User: Which surface does this nanobody cover on its target, a KTSC domain-containing protein from a candidate division KSB1 bacterium?

Target: MASAILETKIERQPLKSHKLVSAGYDSDTWTFEVELKNGKVFQYYGVPEYIYKLFEEEDAKARFFDEYIKDAGYSFSQVD

Starting nanobody: QVQLQESGGGLVQAGDSLRLSCAASGRTSDILVMGWFRQAPGKEREFVAGILYRLGKTHYADFVKGRFTISRDNVKNTVYLQMNSLKPEDTAVYYCAALVRYYDGGRLVAYHYWGQGTQVTVSS

The two are predicted to dock like this:
């Protein structure tokens, strides 16, 4: 009996930023994922989709991330 | 706890304007975002406009750019949505939302609040 375990990684899009390399979002799990220039990857949990949409439209990506995601008080994990 | 109260909805004709208000009360000392969403019958709730308090910037969904303007009263914790050139497809319940940050258990925690909504109906 074959068992398929499908784990979909959050697809990230490249960013123009001095600090951030790429970011993505999974609307089913409310998870924001970001890759930093130092190679580390973090996930932030419970982030509503509209916050991600605001992030996508904001030109100042690093400042948005710092103030509205990183320091907003969401739970998070380093995943790479 | 934060309470959000919308007002200003109503029935108007296509081409008319309306101004919605959302008053925030309770523990409002550290609001990060306030914004507007809408939900038409049978559709998913969709973002309309938001104010980023720390950056001091506004953002709009593509479908309302140029017709709607979000603003705030810095003294009162109130945001407004000025809606011009209304169309029948703007008919929806409009919800206010807020992202607020509190100290809880020795660290900052993000909290999200929604109002009860105000009906906007635009007849052709």
């Amino acid at each position: 009996m074959a068992s398929a375990i499908l784990e979909t990684k959050i697809e990230r899009q490249p960013l123009k930023s001095h600090k951030l390399v790429s970011a993505g979002y999974d609307s089913d799990t409310w998870t924001f994922e970001v890759e930093l220039k130092n190679g580390k990857v973090f996930q932030y949990y419970g982030v509503p989709e509209y916050i991600y949409k605001l992030f996508e439209e904001e030109d100042a990506k690093a400042r948005f991330f710092d103030e509205y995601i990183k320091d907003a008080g969401y739970s998070f994990s380093q995943v790479d | 706890q934060v309470q959000l109260q919308e007002s200003g909805g109503g029935l108007v004709q296509a081409g008319d304007s309306l101004r919605l208000s959302c008053a925030a009360s309770g523990r409002t000392s550290d609001i990060l975002v306030m914004g507007w969403f809408r939900q038409a019958p049978g559709k998913e709730r969709e973002f309309v406009a938001g104010i980023l308090y720390r950056l001091g910037k506004t953002h709009y969904a593509d479908f309302v750019k140029g017709r709607f303007t979000i603003s705030r009263d810095n003294v009162k914790n109130t945001v407004y949505l000025q809606m011009n050139s209304l169309k029948p497809e703007d008919t929806a319940v409009y919800y206010c939302a807020a992202l607020v940050r509190y100290y809880d258990g020795g660290r900052l925690v993000a909290y999200h609040y929604w109002g009860q909504g105000t009906q906007v109906t635009v007849s052709s």

Advisor: It covers a largely helical face, with the target's Y50, L54, F64 and Y68 bordered by acidic residues and a loop containing A72, G73 and Y74. All three CDRs and two framework phenylalanines touch it. Numbering is sequential along each chain, not an antibody scheme. The structures and effects on binding are all computed, not measured.

User: Each round mutates the parent, the best nanobody so far. What does R101I/L108F do in CDR3?

Advisor: It is predicted to be very damaging. In the parent, R101 hydrogen-bonds to the backbone of the target's D71 and rests on A72, while L108 only grazes D71 and G73. Isoleucine cannot make that side-chain bond, and phenylalanine adds bulk. No reliable pose emerges, and either mutation could be responsible.

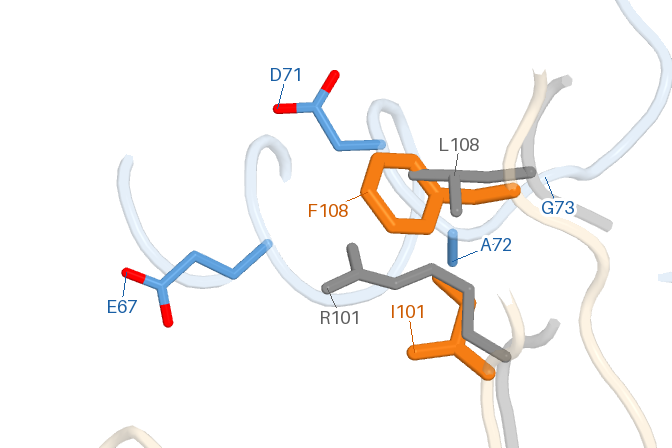
R101I/L108F near the target's D71, A72 and G73, with old side chains gray, new ones orange and target residues blue. Each close-up shows one of several predicted models, with close polar atoms joined by dashes; the description keeps to bonds found in a majority of the models.

User: What about L32A/A110G?

Advisor: This pair is expected to hurt badly. L32 in CDR1 lies against the target's Y68 and A72, and A110 in CDR3 fits against A72, G73 and Y74, with backbone hydrogen bonds to the first two. The variant has no dependable pose. Both mutations remove nonpolar surface and glycine may loosen the loop, but their effects cannot be separated.

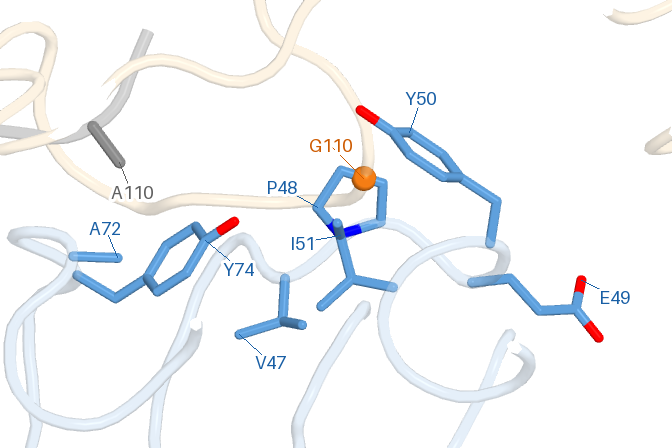
A110G overlaid on the parent's pose, near the target's A72 and Y74.

User: And L99P in CDR3?

Advisor: It is predicted to bind far worse. L99 only brushes the target's Y50, I51, Y68 and Y74, so lost contact hardly explains why the pose becomes uncertain. Proline restricts the backbone and removes its amide hydrogen, which may distort the base of CDR3.

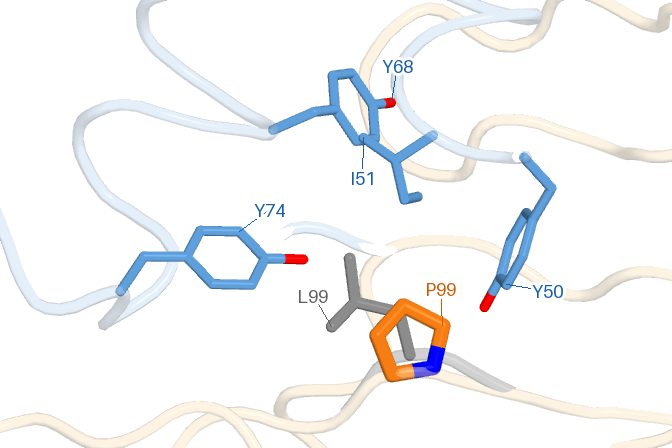
L99P near the target's Y50, I51, Y68 and Y74.

User: How does L52H fare in CDR2?

Advisor: It is computed to be strongly unfavorable. L52 sits against the target's F64 and Y68, and with histidine there is no convincing pose. A polar ring probably suits this aromatic patch poorly.

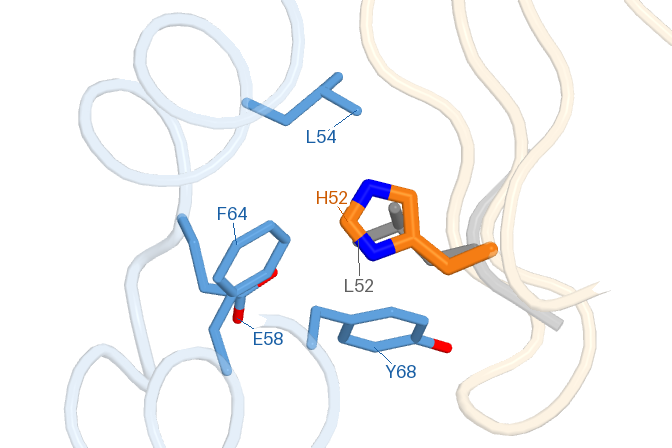
L52H beside the target's F64 and Y68.

User: Next is H112T, in CDR3.

Advisor: That is expected to enhance affinity, and it becomes the parent. H112 touches the target's P48 and Y74 and hydrogen-bonds to Y74, whereas threonine packs against Y50 and hydrogen-bonds to it. The binder's L99 also settles against I51, though A110 loses its contacts with G73 and Y74. A smaller polar side chain may let CDR3 sit better against the helix.

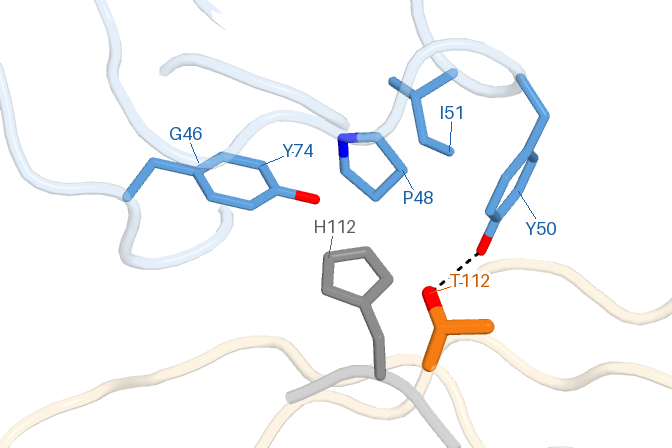
H112T among the target's P48, Y50 and Y74.

User: What happens with R54G in CDR2?

Advisor: It is predicted to be tolerated, with no gain, so the parent stays. R54 now lies against the target's E67 and Y68 and forms a salt bridge with E67. Glycine keeps only the backbone hydrogen bond to Y68, and the neighboring Y53 loses its own. The arginine side chain appears dispensable.

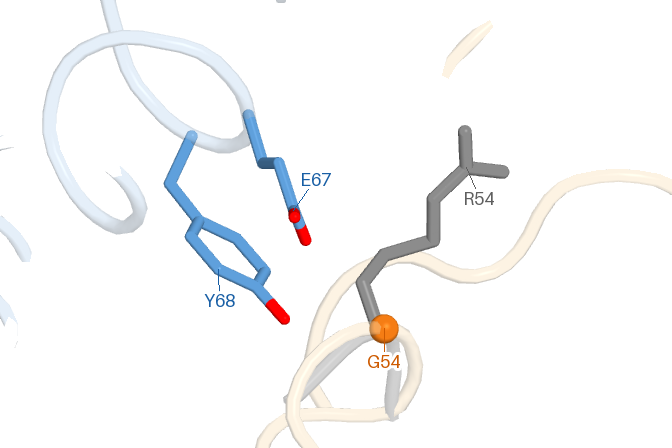
R54G beside the target's E67 and Y68.

User: And R101N?

Advisor: Predicted binding is about the same, and R101 is kept. Asparagine replaces the hydrogen bond to the target's D71 backbone with one to the A72 backbone. The binder's A110 regains contact with Y74 but loses its bond to A72, and R54 no longer packs against Y68. A shorter polar residue seems sufficient at this edge.

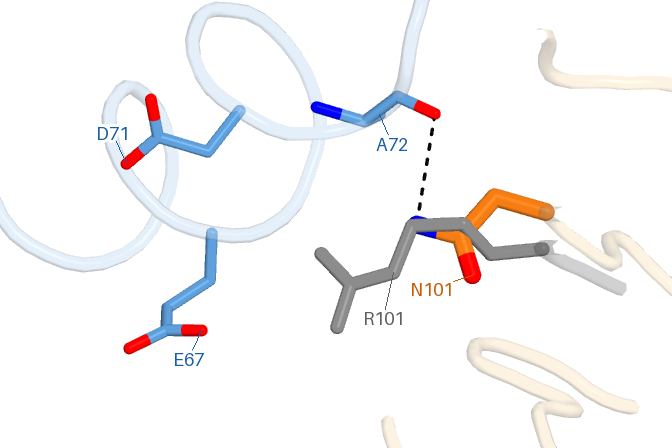
R101N near the target's D71 and A72.

User: What does L55Y do in CDR2?

Advisor: It is expected to reduce affinity sharply. L55 nestles among the target's E58, R63, F64 and Y68, with a backbone hydrogen bond to Y68. Tyrosine instead lies against R63 and E67 and hydrogen-bonds to E67. The binder's Y53 and R54 also lose their backbone bonds to Y68, suggesting that the ring does not fit the leucine's niche and displaces the loop.

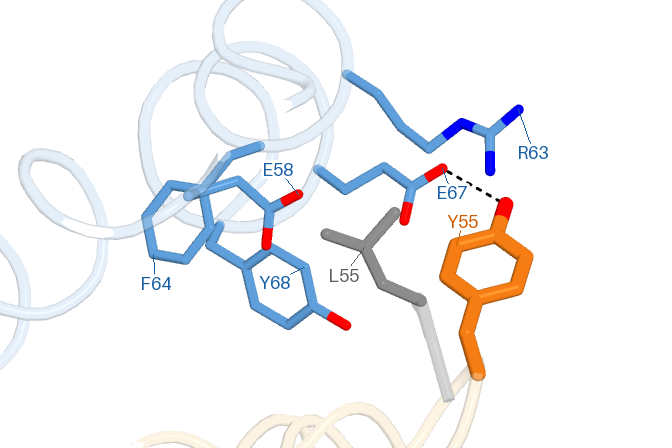
L55Y among the target's E58, R63, F64, E67 and Y68.

User: How about L32Y/T112R?

Advisor: The pair is predicted to be severely damaging. In the parent, L32 rests on the target's Y68, and T112 touches and hydrogen-bonds to Y50. Both replacements are much larger, so crowding is plausible, but without a trustworthy pose or single mutants neither can be singled out.

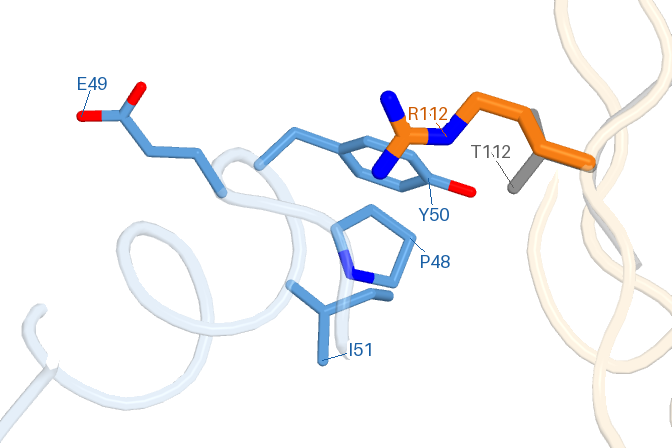
T112R overlaid on the parent's pose, near the target's P48, E49 and Y50.

User: And L99W?

Advisor: Binding is predicted to be much worse. L99 packs against the target's I51 in this parent, and the tryptophan variant finds no reliable pose. Its double ring may be too broad for the space.

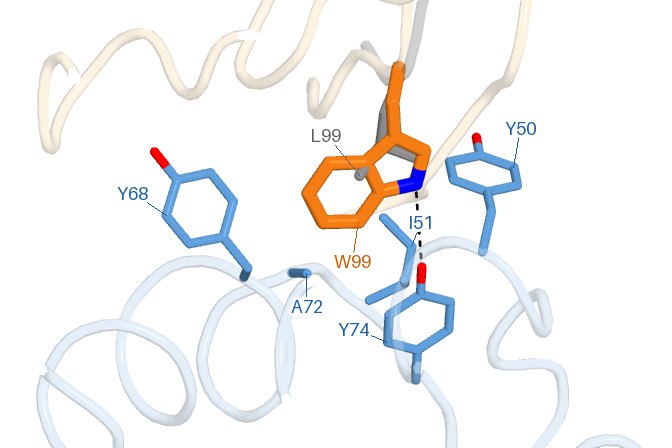
L99W near the target's Y50, I51, Y68 and Y74.

User: What about V33F in CDR1?

Advisor: It is predicted to be advantageous and is carried forward. Valine touches the target's Y68, while phenylalanine reaches Y50 and L54, nonpolar surface that the binder's framework F37 and F47 also cover. The binder's L32 gains a backbone hydrogen bond to Y68 as L55 loses one. The longer side chain probably fills out the hydrophobic interface.

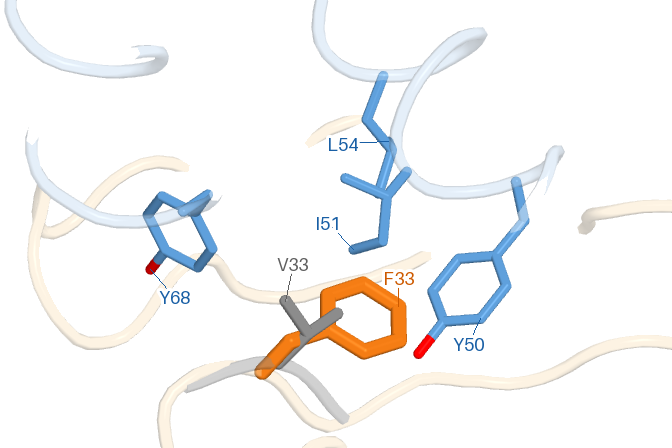
V33F among the target's Y50, L54 and Y68.

User: Does L32I change anything?

Advisor: It is computed to be neutral, so L32 stays. Isoleucine preserves both the packing and the backbone hydrogen bond with the target's Y68, although the binder's R101 slips off A72. Either branched shape appears to serve.

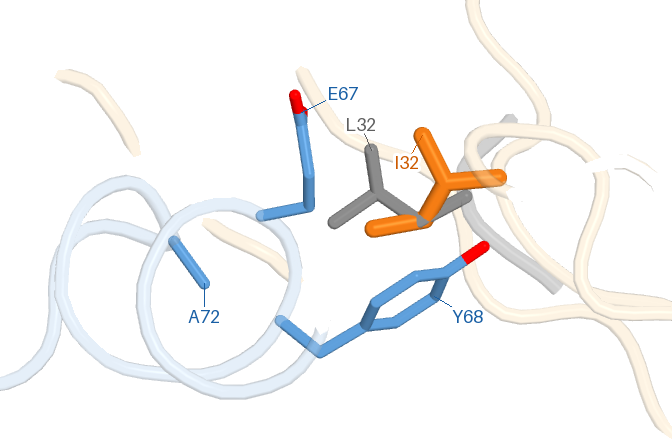
L32I beside the target's Y68 and A72.

User: Next is Y53L/V109Y.

Advisor: Little change in affinity is expected, and neither is adopted. Position 53 in CDR2 bonds to the target's Y68 through its backbone, which leucine does too. Position 109 in CDR3 hardly reaches A72 and G73 as either valine or tyrosine. The binder's R54 loses a backbone bond to R63, at no evident cost.

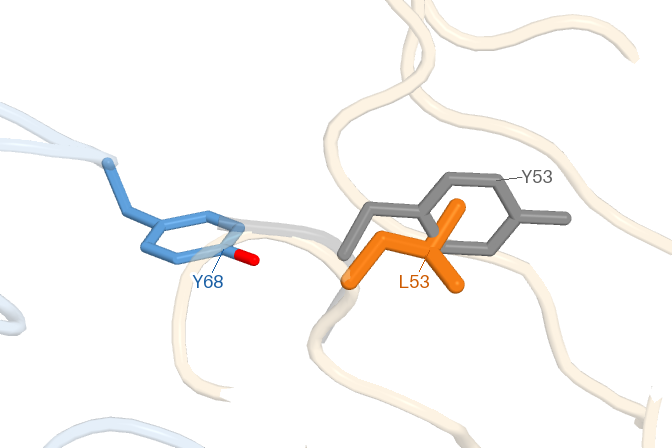
Y53L beside the target's Y68.

User: And F33L?

Advisor: It is predicted to be tolerated, but F33 remains. Leucine keeps the contact with the target's Y50 and gives up L54. Since valine reaches neither, getting nonpolar surface to Y50 may matter more than having a ring.

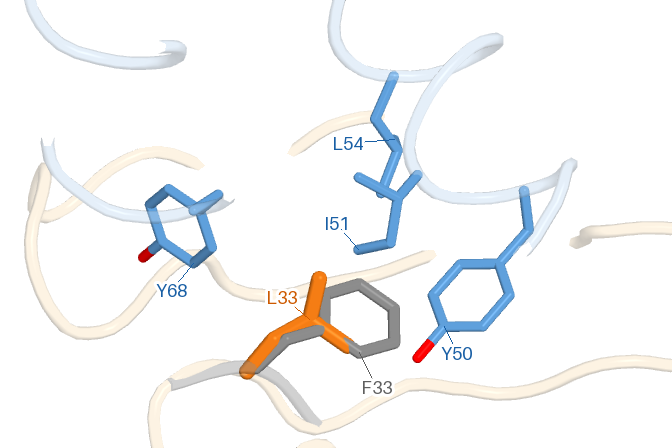
F33L near the target's Y50 and L54.

User: What does L99Y/V109S do?

Advisor: The pair is expected to help, and it makes the new parent. L99 only skims the target in the outgoing parent, but tyrosine packs against I51 and Y68 and hydrogen-bonds to Y74 and the Y68 backbone. S109 stays as peripheral as valine. The binder's R101 gains a bond to the E67 backbone and L108 meets D71, while R101 leaves A72 and H59 leaves the target's L54. The contacts point to Y99, plausibly a better fit than leucine or tryptophan, though it is not tested alone.

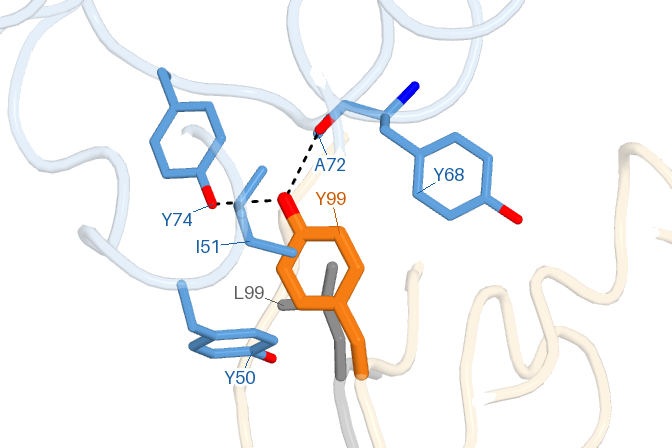
L99Y among the target's I51, Y68 and Y74.

User: How does L52I/L55V fare?

Advisor: It is predicted to bind worse, so both leucines stay. I52 still lies against the target's F64 and Y68, but V55 makes no lasting contact where leucine touches E58, R63, F64 and Y68. The binder's Y53 and R54 lose their backbone bonds to the target. A new salt bridge from K57 to the target's D59 and renewed contact between H59 and the target's L54 do not compensate. Valine may simply be too short, although the pair does not isolate it.

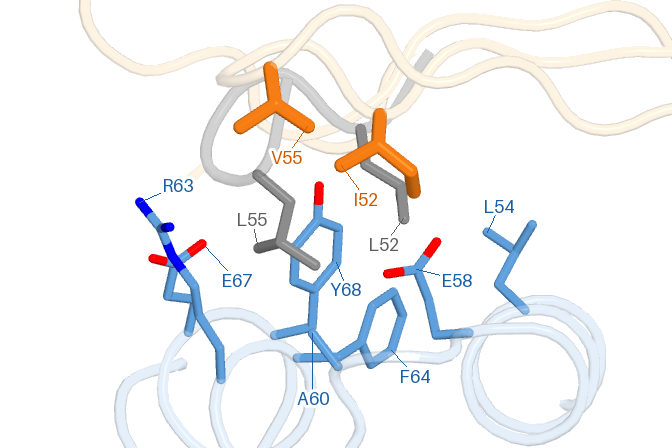
L52I/L55V near the target's E58, R63, F64 and Y68.

User: What about Y53H/Y99F?

Advisor: The pair is computed to be about neutral, leaving the parent unchanged. H53 keeps the backbone bond to the target's Y68. F99 loses both of the tyrosine's hydrogen bonds but packs against I51, Y68 and Y74. This suggests that the ring supplies much of what position 99 offers.

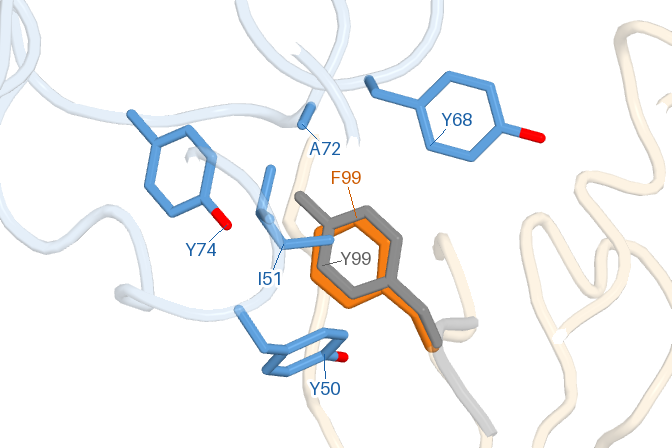
Y99F among the target's I51, Y68 and Y74.

User: And R54T?

Advisor: It is predicted to be tolerated, without improving on the parent. Threonine retains the backbone bonds to the target's R63 and Y68, and trades the arginine's packing and E67 salt bridge for hydrogen bonds to E67 and Y68. As with glycine, the charge seems unnecessary.

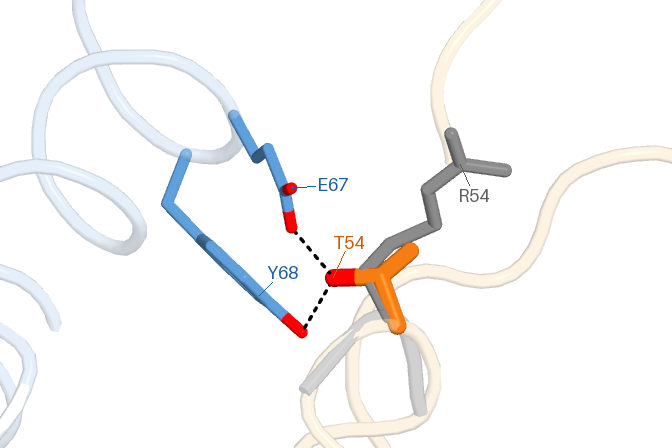
R54T beside the target's E67 and Y68.

User: What does Y99F/S109L do?

Advisor: It is expected to reduce affinity, and the parent stands. F99 still packs against the target's I51 and Y68, but loses the hydrogen bonds and this time does not pack against Y74. L109, like serine, scarcely touches A72 and G73. Because Y99F is tolerated alongside Y53H, the missing hydroxyl alone is an unconvincing explanation, and the contacts do not settle the cause.

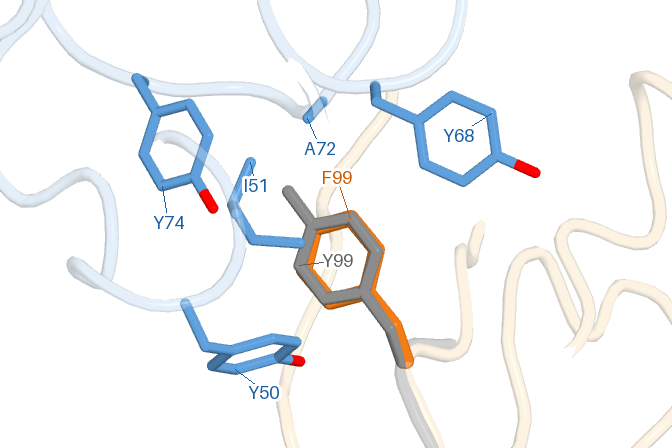
Y99F near the target's I51, Y68 and Y74.

User: Which design is best overall?

Advisor: The one carrying V33F/L99Y/V109S/H112T. It is predicted to bind far better than the starting nanobody, with a confidently modelled interface.

Final nanobody: QVQLQESGGGLVQAGDSLRLSCAASGRTSDILFMGWFRQAPGKEREFVAGILYRLGKTHYADFVKGRFTISRDNVKNTVYLQMNSLKPEDTAVYYCAAYVRYYDGGRLSAYTYWGQGTQVTVSS

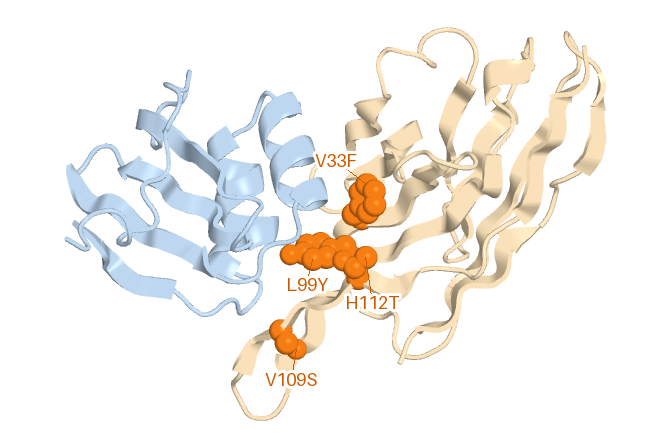
The whole final complex, with the target pale blue, the binder pale orange and side chains that differ from the start as orange spheres.

User: So what does this target want from a binder?

Advisor: The predictions favor well-fitted nonpolar side chains on its helical face. The target's Y68 is the hub, packed by the binder's L32, L52, L55 and Y99 and hydrogen-bonded by the backbones of residues 32, 53 and 54. Leucine is favored at 52 and 55, and leucine or isoleucine at 32.

Toward the target's Y50 and L54, they favor phenylalanine or leucine at binder position 33, beside the framework's F37 and F47, with a small polar threonine at 112. Position 99 suits a single aromatic ring, with tyrosine the safer choice. Binder positions 53 and 54 accept varied side chains, 101 accepts arginine or asparagine, and 109 makes little contact. K57 and H59 engage the target's E58, but their importance is untested.

The predictions argue against histidine at 52, tyrosine at 55, and proline or tryptophan at 99. Shortening 55, shrinking 32 and 110, or enlarging 32 and 112 also looks risky, as do R101I/L108F and Y99F/S109L, though that evidence comes only from paired mutations.